# Designing a minibinder against a peptidyl-prolyl isomerase

The target is a peptidyl-prolyl cis-trans isomerase from Actinomycetospora, or possibly one domain of it.

Target sequence: MAVTVENTDDLTRAPGASVTPDTLPNDLDVTDLVVGGGNEAGPRDTVQVQYQGIRVSDGGEFDSSWTRGGQPVEFPLSGVIDGFKLGISGMREGGRRVLVVPPHQGYGARGVPPVIPANAHLVFVVDLVKVN

Starting binder, 93 residues: DEEEEEEEKEAEKALDYIMRKAINRFLREGSPNIILILSIAKEIADAFLKLVKKGNYDKFEKWLKKKIKEEKKKKVKKFLKFVLKALEEYRKQ

Computed backbone of the complex, before any changes:
């Protein structure tokens, strides 16, 4: 699967991610676009991130922190889907990662209609702003 | 068996109704943090299917009320309350 990212190393701008249909990974796929220099996120930390989320099935953006004035959103990693928790764990503040999340580490066979379809692969581009 | 499969189908049907109502209401009221409610929505679905047996929603409702009480994020708590209201409406029909 090919993920194209705009503004790959400019964390002041939305990544503008898009997907080209191809082979889908069976397990979480993580790619660092920028390796940060700050504090490292652990799987039990609360983090503040910027993100863009895309459904692979139709290429549609289902959510983005960038479209809401670009303010970071706070997550306790212990309370999110496995793909997000595992994908953000090990990031350092100032980093940008591309996550390709398979259904079993995301929203499963059921999905979350009408936003997330059944058996969905999702792409996230995540900027780690702060580890709390 | 066929009775057990029918009960599972009914629980899933109820869950779909409740979650669609809650999510649609959340989207209509313009809440910006969709991804936070998507994560909790999955947790709710798992709890519902685990706790709801033979049309008995009491354990799930108790679980949900506890979740609402403990939730600190205003928007997530609001979504949880939408789920509870949808459950109450479903049970009255």
């Amino acid at each position: 699967m090919a993920v194209t990212v705009e503004n790959t190393d400019d964390l002041t701008r939305a990544p503008g991610a898009s997907v080209t249909p191809d082979t889908l990974p069976n397990d979480l796929d993580v790619t660092d676009l920028v390796v940060g220099g700050g504090n490292e996120a652990g799987p039990r930390d609360t983090v503040q991130v910027q993100y863009q989320g895309i459904r692979v099935s139709d290429g549609g953006e289902f959510d983005s922190s960038w479209t809401r004035g670009g303010q970071p959103v706070e997550f306790p990693l212990s309370g999110v889907i496995d793909g997000f928790k595992l994908g953000i764990s090990g990031m350092r503040e100032g980093g940008r990662r591309v996550l390709v999340v398979p259904p079993h580490q995301g929203y499963g066979a059921r999905g979350v209609p009408p936003v997330i379809p059944a058996n969905a692969h999702l792409v996230f581009v995540v900027d780690l702003v702060k580890v709390n | 068996d066929e009775e057990e499969e029918e009960e599972e189908k009914e629980a899933e049907k109820a869950l779909d109704y409740i979650m669609r109502k809650a999510i649609n209401r959340f989207l209509r009221e313009g809440s910006p943090n969709i991804i936070l409610i998507l994560s909790i929505a999955k947790e709710i679905a798992d709890a519902f299917l685990k706790l709801v047996k033979k049309g008995n929603y009491d354990k799930f409702e108790k679980w949900l009320k506890k979740k609402i009480k403990e939730e600190k994020k205003k928007k997530v708590k609001k979504f949880l309350k939408f789920v509870l209201k949808a459950l109450e409406e479903y049970r009255k029909q």

The target's site includes strand residues Y51, F62, D63, V73, F75 and F124, helical F84, and loops bearing R68, G79 to I81, Y107, R110 and V112 to I116. The binder faces it with two helices and their connecting loop.

All structures here are modeled, so read every binding effect as a prediction rather than a measurement. Each variant changes the incumbent, the best design so far. The binder residues discussed are all numbered below 50, and the target residues above 50.

## N24->T + A41->G

Q: Binder N24 in helix 1 grazes target P114, and A41 in helix 2 grazes V112. Consider N24->T + A41->G. Does it raise, lower, or preserve predicted binding?

A: It lowers it. T24 has no lasting contact, while G41 still brushes V112. Losing the slight P114 contact or loosening the helix with glycine could be responsible.

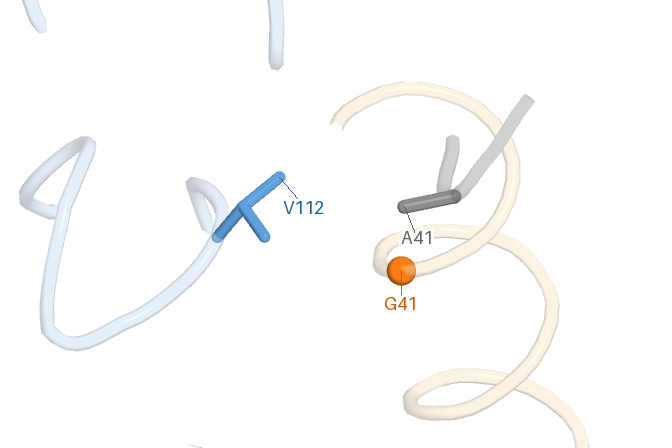
A41->G beside target V112, with the old side chain gray, the new one orange and target residues blue. Only one of the repeated predictions is pictured each time, with dashes for its possible hydrogen bonds; some don't hold up in repeat predictions, and the text doesn't count them.

## I23->K + P32->D + I35->E + K42->V

Q: Binder I23 skims target V112 to P114, and loop residue P32 rests on R68. In helix 2, I35 lies against Y51 and F124, and K42 against Y107. Should I expect I23->K + P32->D + I35->E + K42->V to boost binding?

A: No, expect a steep decline. No reliable bound arrangement emerges. Burying glutamate among aromatic rings is a plausible cause, though the other changes may contribute.

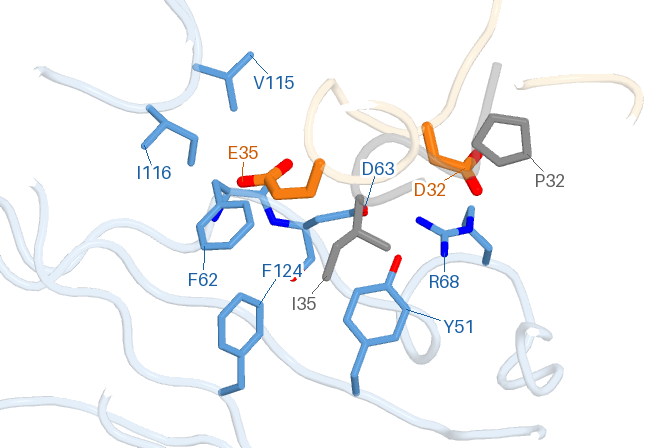
I35->E + P32->D, overlaid on the earlier design's pose, near target Y51, D63, R68 and F124.

## I23->V

Q: Imagine a binder differing from the incumbent only by I23->V, in helix 1, where isoleucine lightly touches target V112, P113 and P114. How would its affinity compare?

A: Its predicted affinity is higher, and it becomes the incumbent. V23 settles against P114. Binder M19 and N24 now pack against P113 and P114 respectively, and S39 hydrogen-bonds to the G79 backbone, although L38 loses F62. The shorter side chain probably lets the helix sit closer to the target's proline pair.

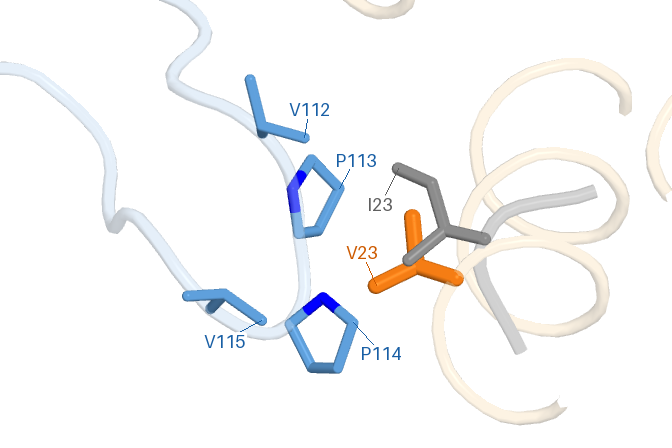
I23->V beside target V112, P113, P114 and V115.

## R20->N + P32->Y + I35->K + L49->W

Q: Binder R20 leans on target P113, P32 on R68, and I35 on Y51, F84 and F124, while L49 just reaches R110. What's the predicted effect of R20->N + P32->Y + I35->K + L49->W on binding?

A: Negative, and strongly so. The binder cannot be placed with confidence. Lysine at 35 is a likely culprit, since burying either sign of charge means stripping away its water.

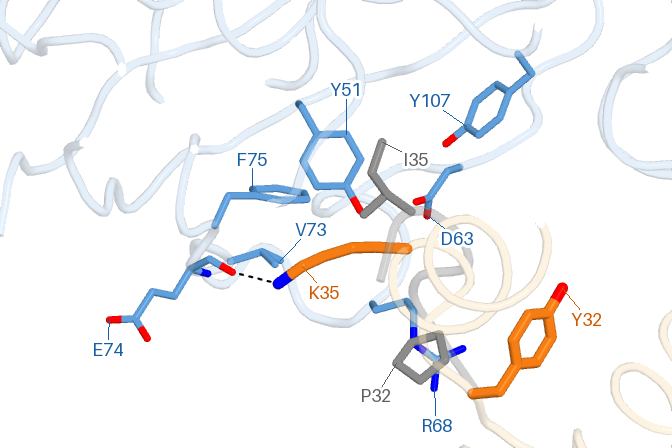
I35->K + P32->Y near target Y51, D63, R68 and F75.

## R20->I + G30->Y + P32->E + L38->W

Q: Binder R20 contacts target P113, the G30 backbone and P32 engage R68, and L38 in helix 2 nestles among Y107, V112 and I116. I only have budget for variants that improve binding. Does R20->I + G30->Y + P32->E + L38->W qualify?

A: It doesn't; predicted binding goes down. I20 keeps P113, and W38 adds V115 and a hydrogen bond to D63. However, Y30 and E32 largely release R68, binder N33 loses its bond to Y51, and M19 and N24 leave the prolines. These losses seem to outweigh even a new salt bridge from binder D16 to R110.

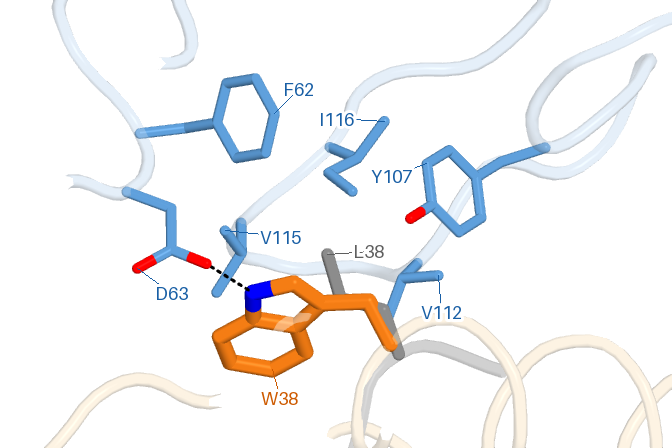
L38->W among target D63, Y107, V112, V115 and I116.

## S31->D

Q: The backbone of binder loop residue S31 hydrogen-bonds to target R68. If the binder carried S31->D, would its binding get stronger?

A: No, predicted binding stays about the same, and the change is not kept. D31 forms no steady contact despite the nearby arginine, and binder N33 loses its bond to Y51. Those hydrogen bonds may add little net stability.

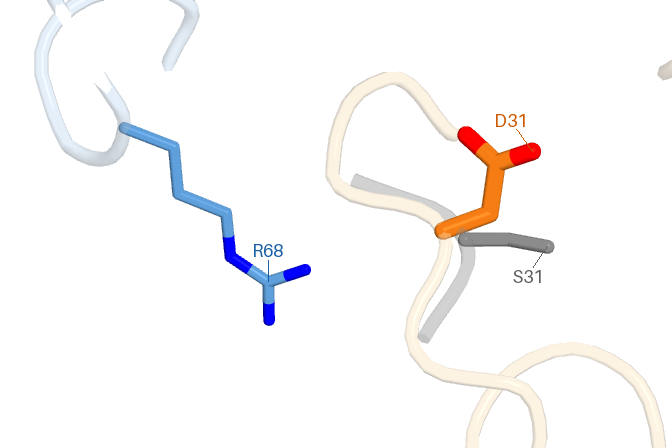
S31->D near target R68.

## N33->Y + I34->W + I35->N + L38->W

Q: Binder N33 hydrogen-bonds to target Y51 and the S64 backbone, and the backbones of I34 and I35 bond to D63. I35 also meets the aromatic cluster, and L38 meets Y107, V112 and I116. Consider N33->Y + I34->W + I35->N + L38->W. Does it raise, lower, or preserve binding?

A: It sharply lowers predicted binding, leaving no trustworthy complex. Three large rings may crowd the start of helix 2, while polar asparagine probably suits the aromatic pocket poorly.

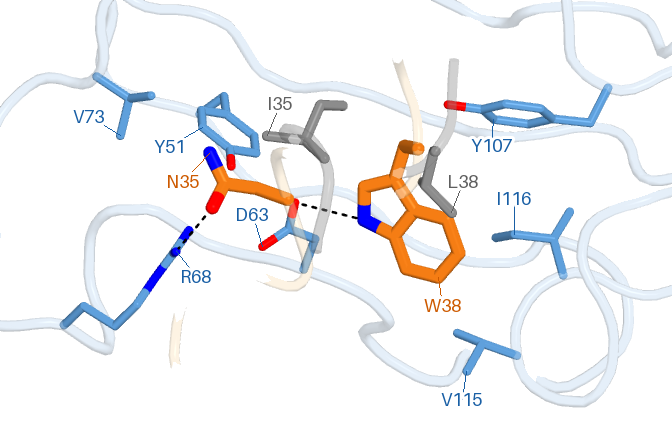
L38->W + I35->N near target Y51, D63, Y107 and I116.

## I35->L

Q: Binder I35 sits against target Y51, F84 and F124, with its backbone bonded to D63. Should I expect I35->L to boost binding?

A: No, expect essentially no change, so the incumbent stays. L35 keeps those contacts and adds F75, and binder L38 regains F62, but M19 loses P113 and L36 loses V73. The pocket apparently accepts another hydrophobic shape, with gains and losses cancelling.

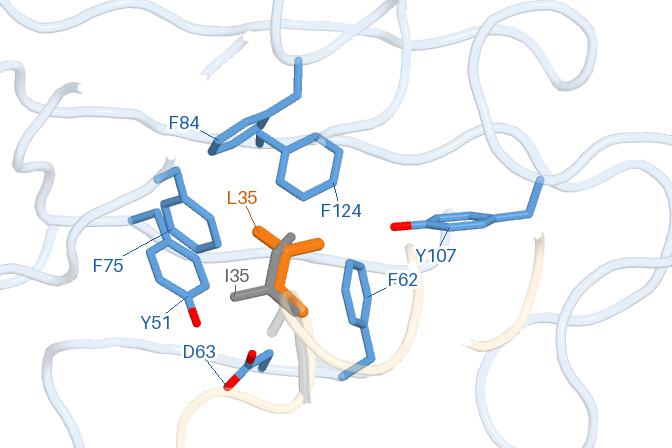
I35->L among target Y51, F75, F84 and F124.

## N24->Y + I35->K + L36->I + L38->F

Q: Binder N24 touches target P114, I35 the aromatic pocket, L36 the strand residue V73, and L38 the patch around Y107. Imagine the incumbent with N24->Y + I35->K + L36->I + L38->F. How would its affinity compare?

A: Predicted affinity is far lower, and the binding geometry is unresolved. Lysine at 35 is again suspect, now with different companions, though it is not tested alone.

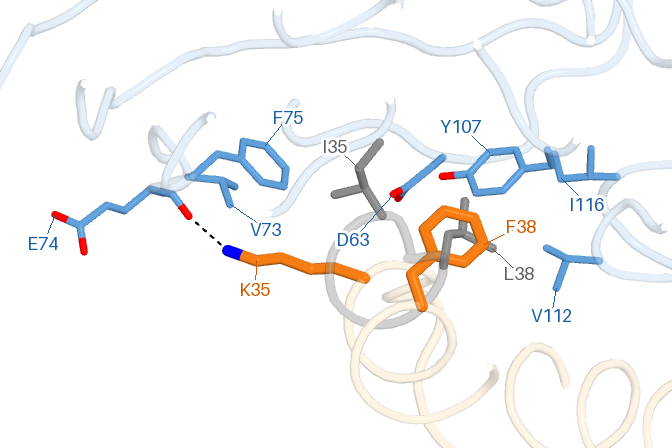
L38->F + I35->K near target D63, F75, Y107 and V112.

## L38->Y + L49->V

Q: Binder L38 fits against target Y107, V112 and I116, while L49, farther along helix 2, brushes R110. What's the predicted effect of L38->Y + L49->V on binding?

A: Negative. V49 still brushes R110, but Y38 loses I116. Binder N33 also gives up its bonds to Y51 and S64, and L36 leaves V73. The rigid ring may fit less well than leucine and shift the start of the helix.

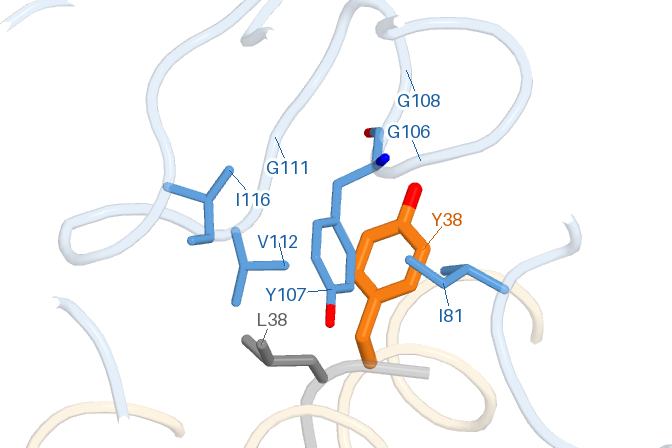
L38->Y beside target Y107, V112 and I116.

## R20->M + I35->R

Q: Binder R20 rests on target P113, and I35 on Y51, F84 and F124. My budget covers only variants that improve binding. Does R20->M + I35->R qualify?

A: It doesn't; computed binding falls a long way, with no dependable placement. Methionine could plausibly mimic the hydrocarbon stem of R20, so suspicion falls mainly on the bulky, charged arginine at 35.

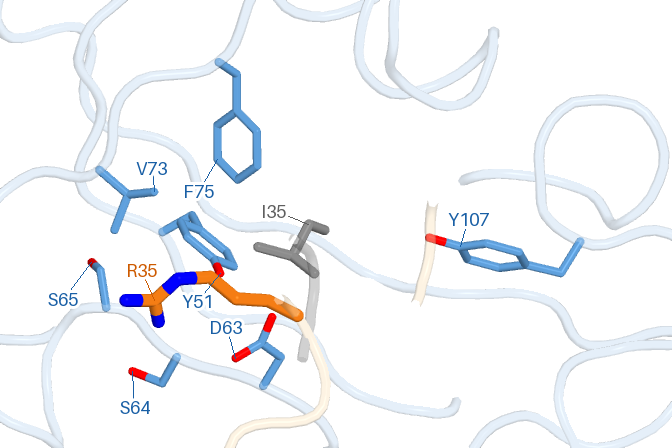
I35->R near target Y51, D63, V73 and F75.

## L38->A + K42->R

Q: Binder L38 and K42, a helical turn apart, share target Y107, and L38 also reaches V112 and I116. If the binder carried L38->A + K42->R, would its binding get stronger?

A: No, it is predicted to weaken greatly. A38 retains only Y107, and R42 leaves that ring and merely grazes G106. Binder M19, N33 and L36 lose contacts too. Alanine probably leaves a hydrophobic gap, though the arginine may share the blame.

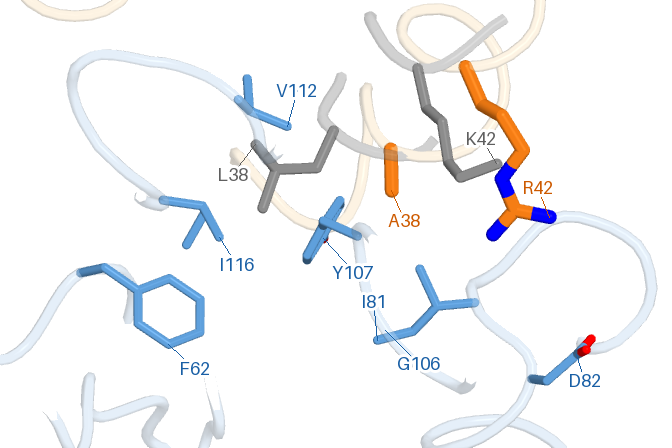
L38->A + K42->R near target G106, Y107, V112 and I116.

## M19->W + P32->E + L38->V + A41->V

Q: Binder M19 lies against target P113 and P32 against R68, while L38 and A41 both meet V112. Consider M19->W + P32->E + L38->V + A41->V. Does it raise, lower, or preserve predicted binding?

A: It lowers it severely. With no convincing bound structure, contacts cannot explain why. Valine branches close to the backbone and favors helices less than leucine or alanine, so two valines may unsettle helix 2.

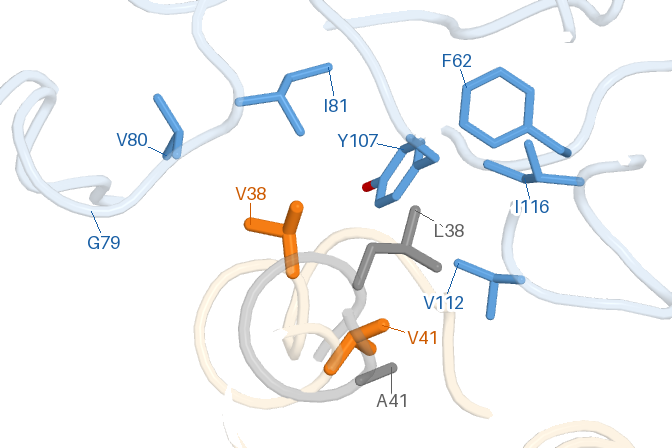
L38->V + A41->V near target F62, Y107, V112 and I116.

## I35->M + A45->G

Q: Binder I35 contacts target Y51, F84 and F124, and A45 in the same helix skims R110. Should I expect I35->M + A45->G to boost binding?

A: Yes, a large boost is predicted, and this becomes the incumbent. M35 keeps the old contacts, including the backbone bond to D63, and adds packing against F62, D63 and F75. G45 still only skims R110. Binder M19 gains V112, L38 gains F62, and the K42 backbone bonds to R110. Flexible, unbranched methionine probably fills the pocket more completely, although its effect cannot be separated from that of G45.

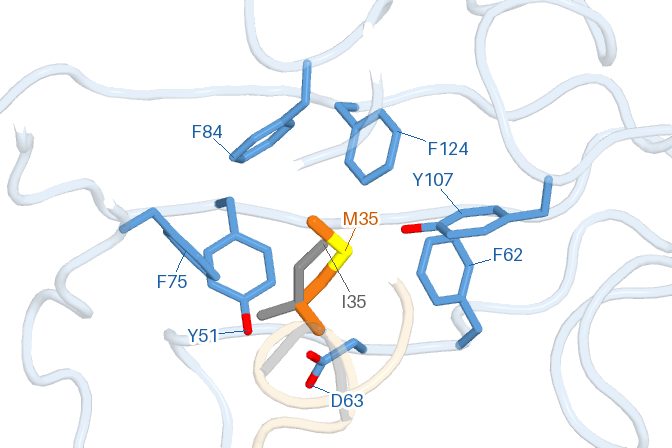
I35->M among target Y51, F62, D63, F75, F84 and F124.

## S31->A + S39->Y + A47->K + L49->M

Q: In this incumbent, S31 and A47 have no stable target contact, S39 in helix 2 bonds to the backbone of target G79, and L49 rests on R110. Imagine adding S31->A + S39->Y + A47->K + L49->M. How would affinity compare?

A: Modeled affinity is higher, and all four changes carry forward. Y39 spreads across G79, V80 and I81. A31 and K47 make no steady contact, M49 only grazes R110, and the K42 backbone bond disappears. Trading a small polar contact for a ring on a hydrophobic loop is the likeliest benefit, but no variant isolates it.

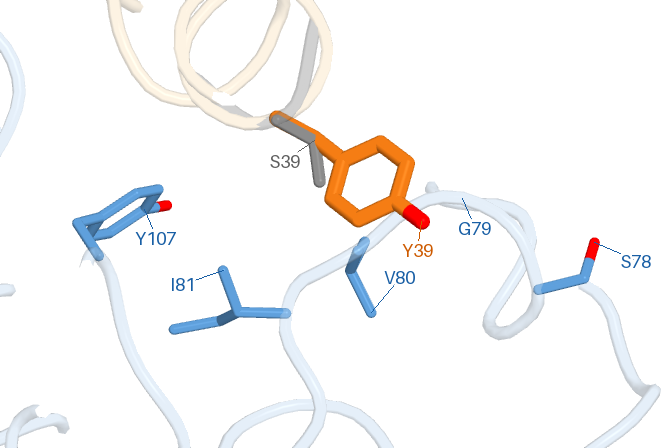
S39->Y beside target G79, V80 and I81.

## I34->V

Q: Binder I34, at the start of helix 2, presses against target F62 and D63 and bonds to D63 through its backbone. What's the predicted effect of I34->V on binding?

A: Neutral, so the incumbent keeps isoleucine. V34 preserves both interactions with D63 and exchanges F62 for V115. The backbone bond may matter more here than one extra carbon.

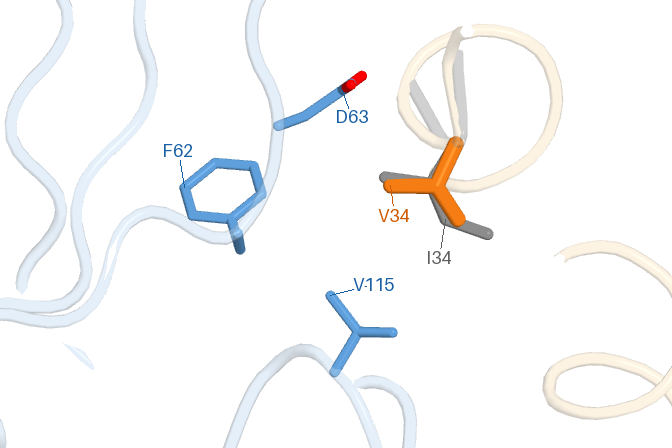
I34->V beside target F62, D63 and V115.

## D16->L + N33->G + K42->M + D46->N

Q: Binder D16 in helix 1 grazes target P113, N33 hydrogen-bonds to Y51, D63 and S64, K42 lies on Y107, and D46 forms a salt bridge with R110. I can only afford variants that improve binding. Does D16->L + N33->G + K42->M + D46->N qualify?

A: It doesn't; predicted binding goes down. L16 packs against P113 and M42 keeps Y107, but G33 loses the hydrogen-bond network and N46 offers R110 only a hydrogen bond. Binder M19 also leaves V112 and P113. The added hydrophobic contact probably cannot repay these losses.

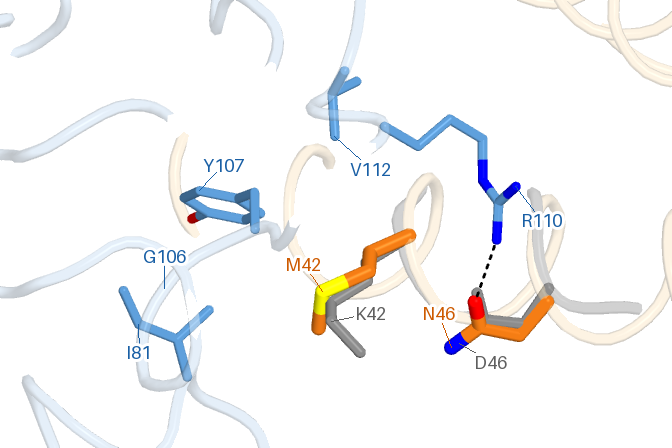
K42->M + D46->N near target Y107 and R110.

## The resulting design

The best design carries I23->V + S31->A + I35->M + S39->Y + A45->G + A47->K + L49->M. Its interface is modeled with confidence, and its predicted binding is far better than the starting binder's.

Final sequence: DEEEEEEEKEAEKALDYIMRKAVNRFLREGAPNIMLILYIAKEIGDKFMKLVKKGNYDKFEKWLKKKIKEEKKKKVKKFLKFVLKALEEYRKQ

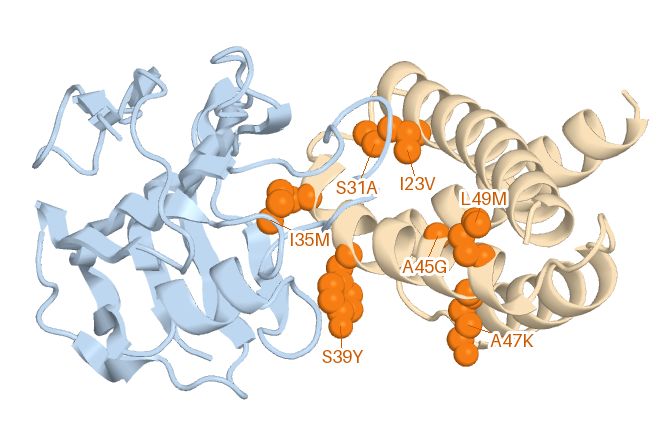
The final complex, with the target pale blue, the binder pale orange and side chains that differ from the start as orange spheres.

## What this target wants from a binder

The predictions favor a hydrophobic side chain at binder position 35, within the target's aromatic pocket. Methionine features in the best design, while isoleucine and leucine perform alike. They favor leucine at 38 against target Y107, V112 and I116, and compact valine at 23 against P114. Tyrosine at 39, covering G79 to I81, also looks useful, though it arrives with other changes.

Around this core, the favored design keeps binder P32 against target R68, the hydrogen bonds of N33, backbone bonds from 34 and 35 to D63, K42 on Y107, and acidic D46 opposite R110.

The predictions argue against charged or polar residues at 35, and against either aromatic or smaller replacements for L38. Every variant carrying one fares worse, although each includes other changes as well.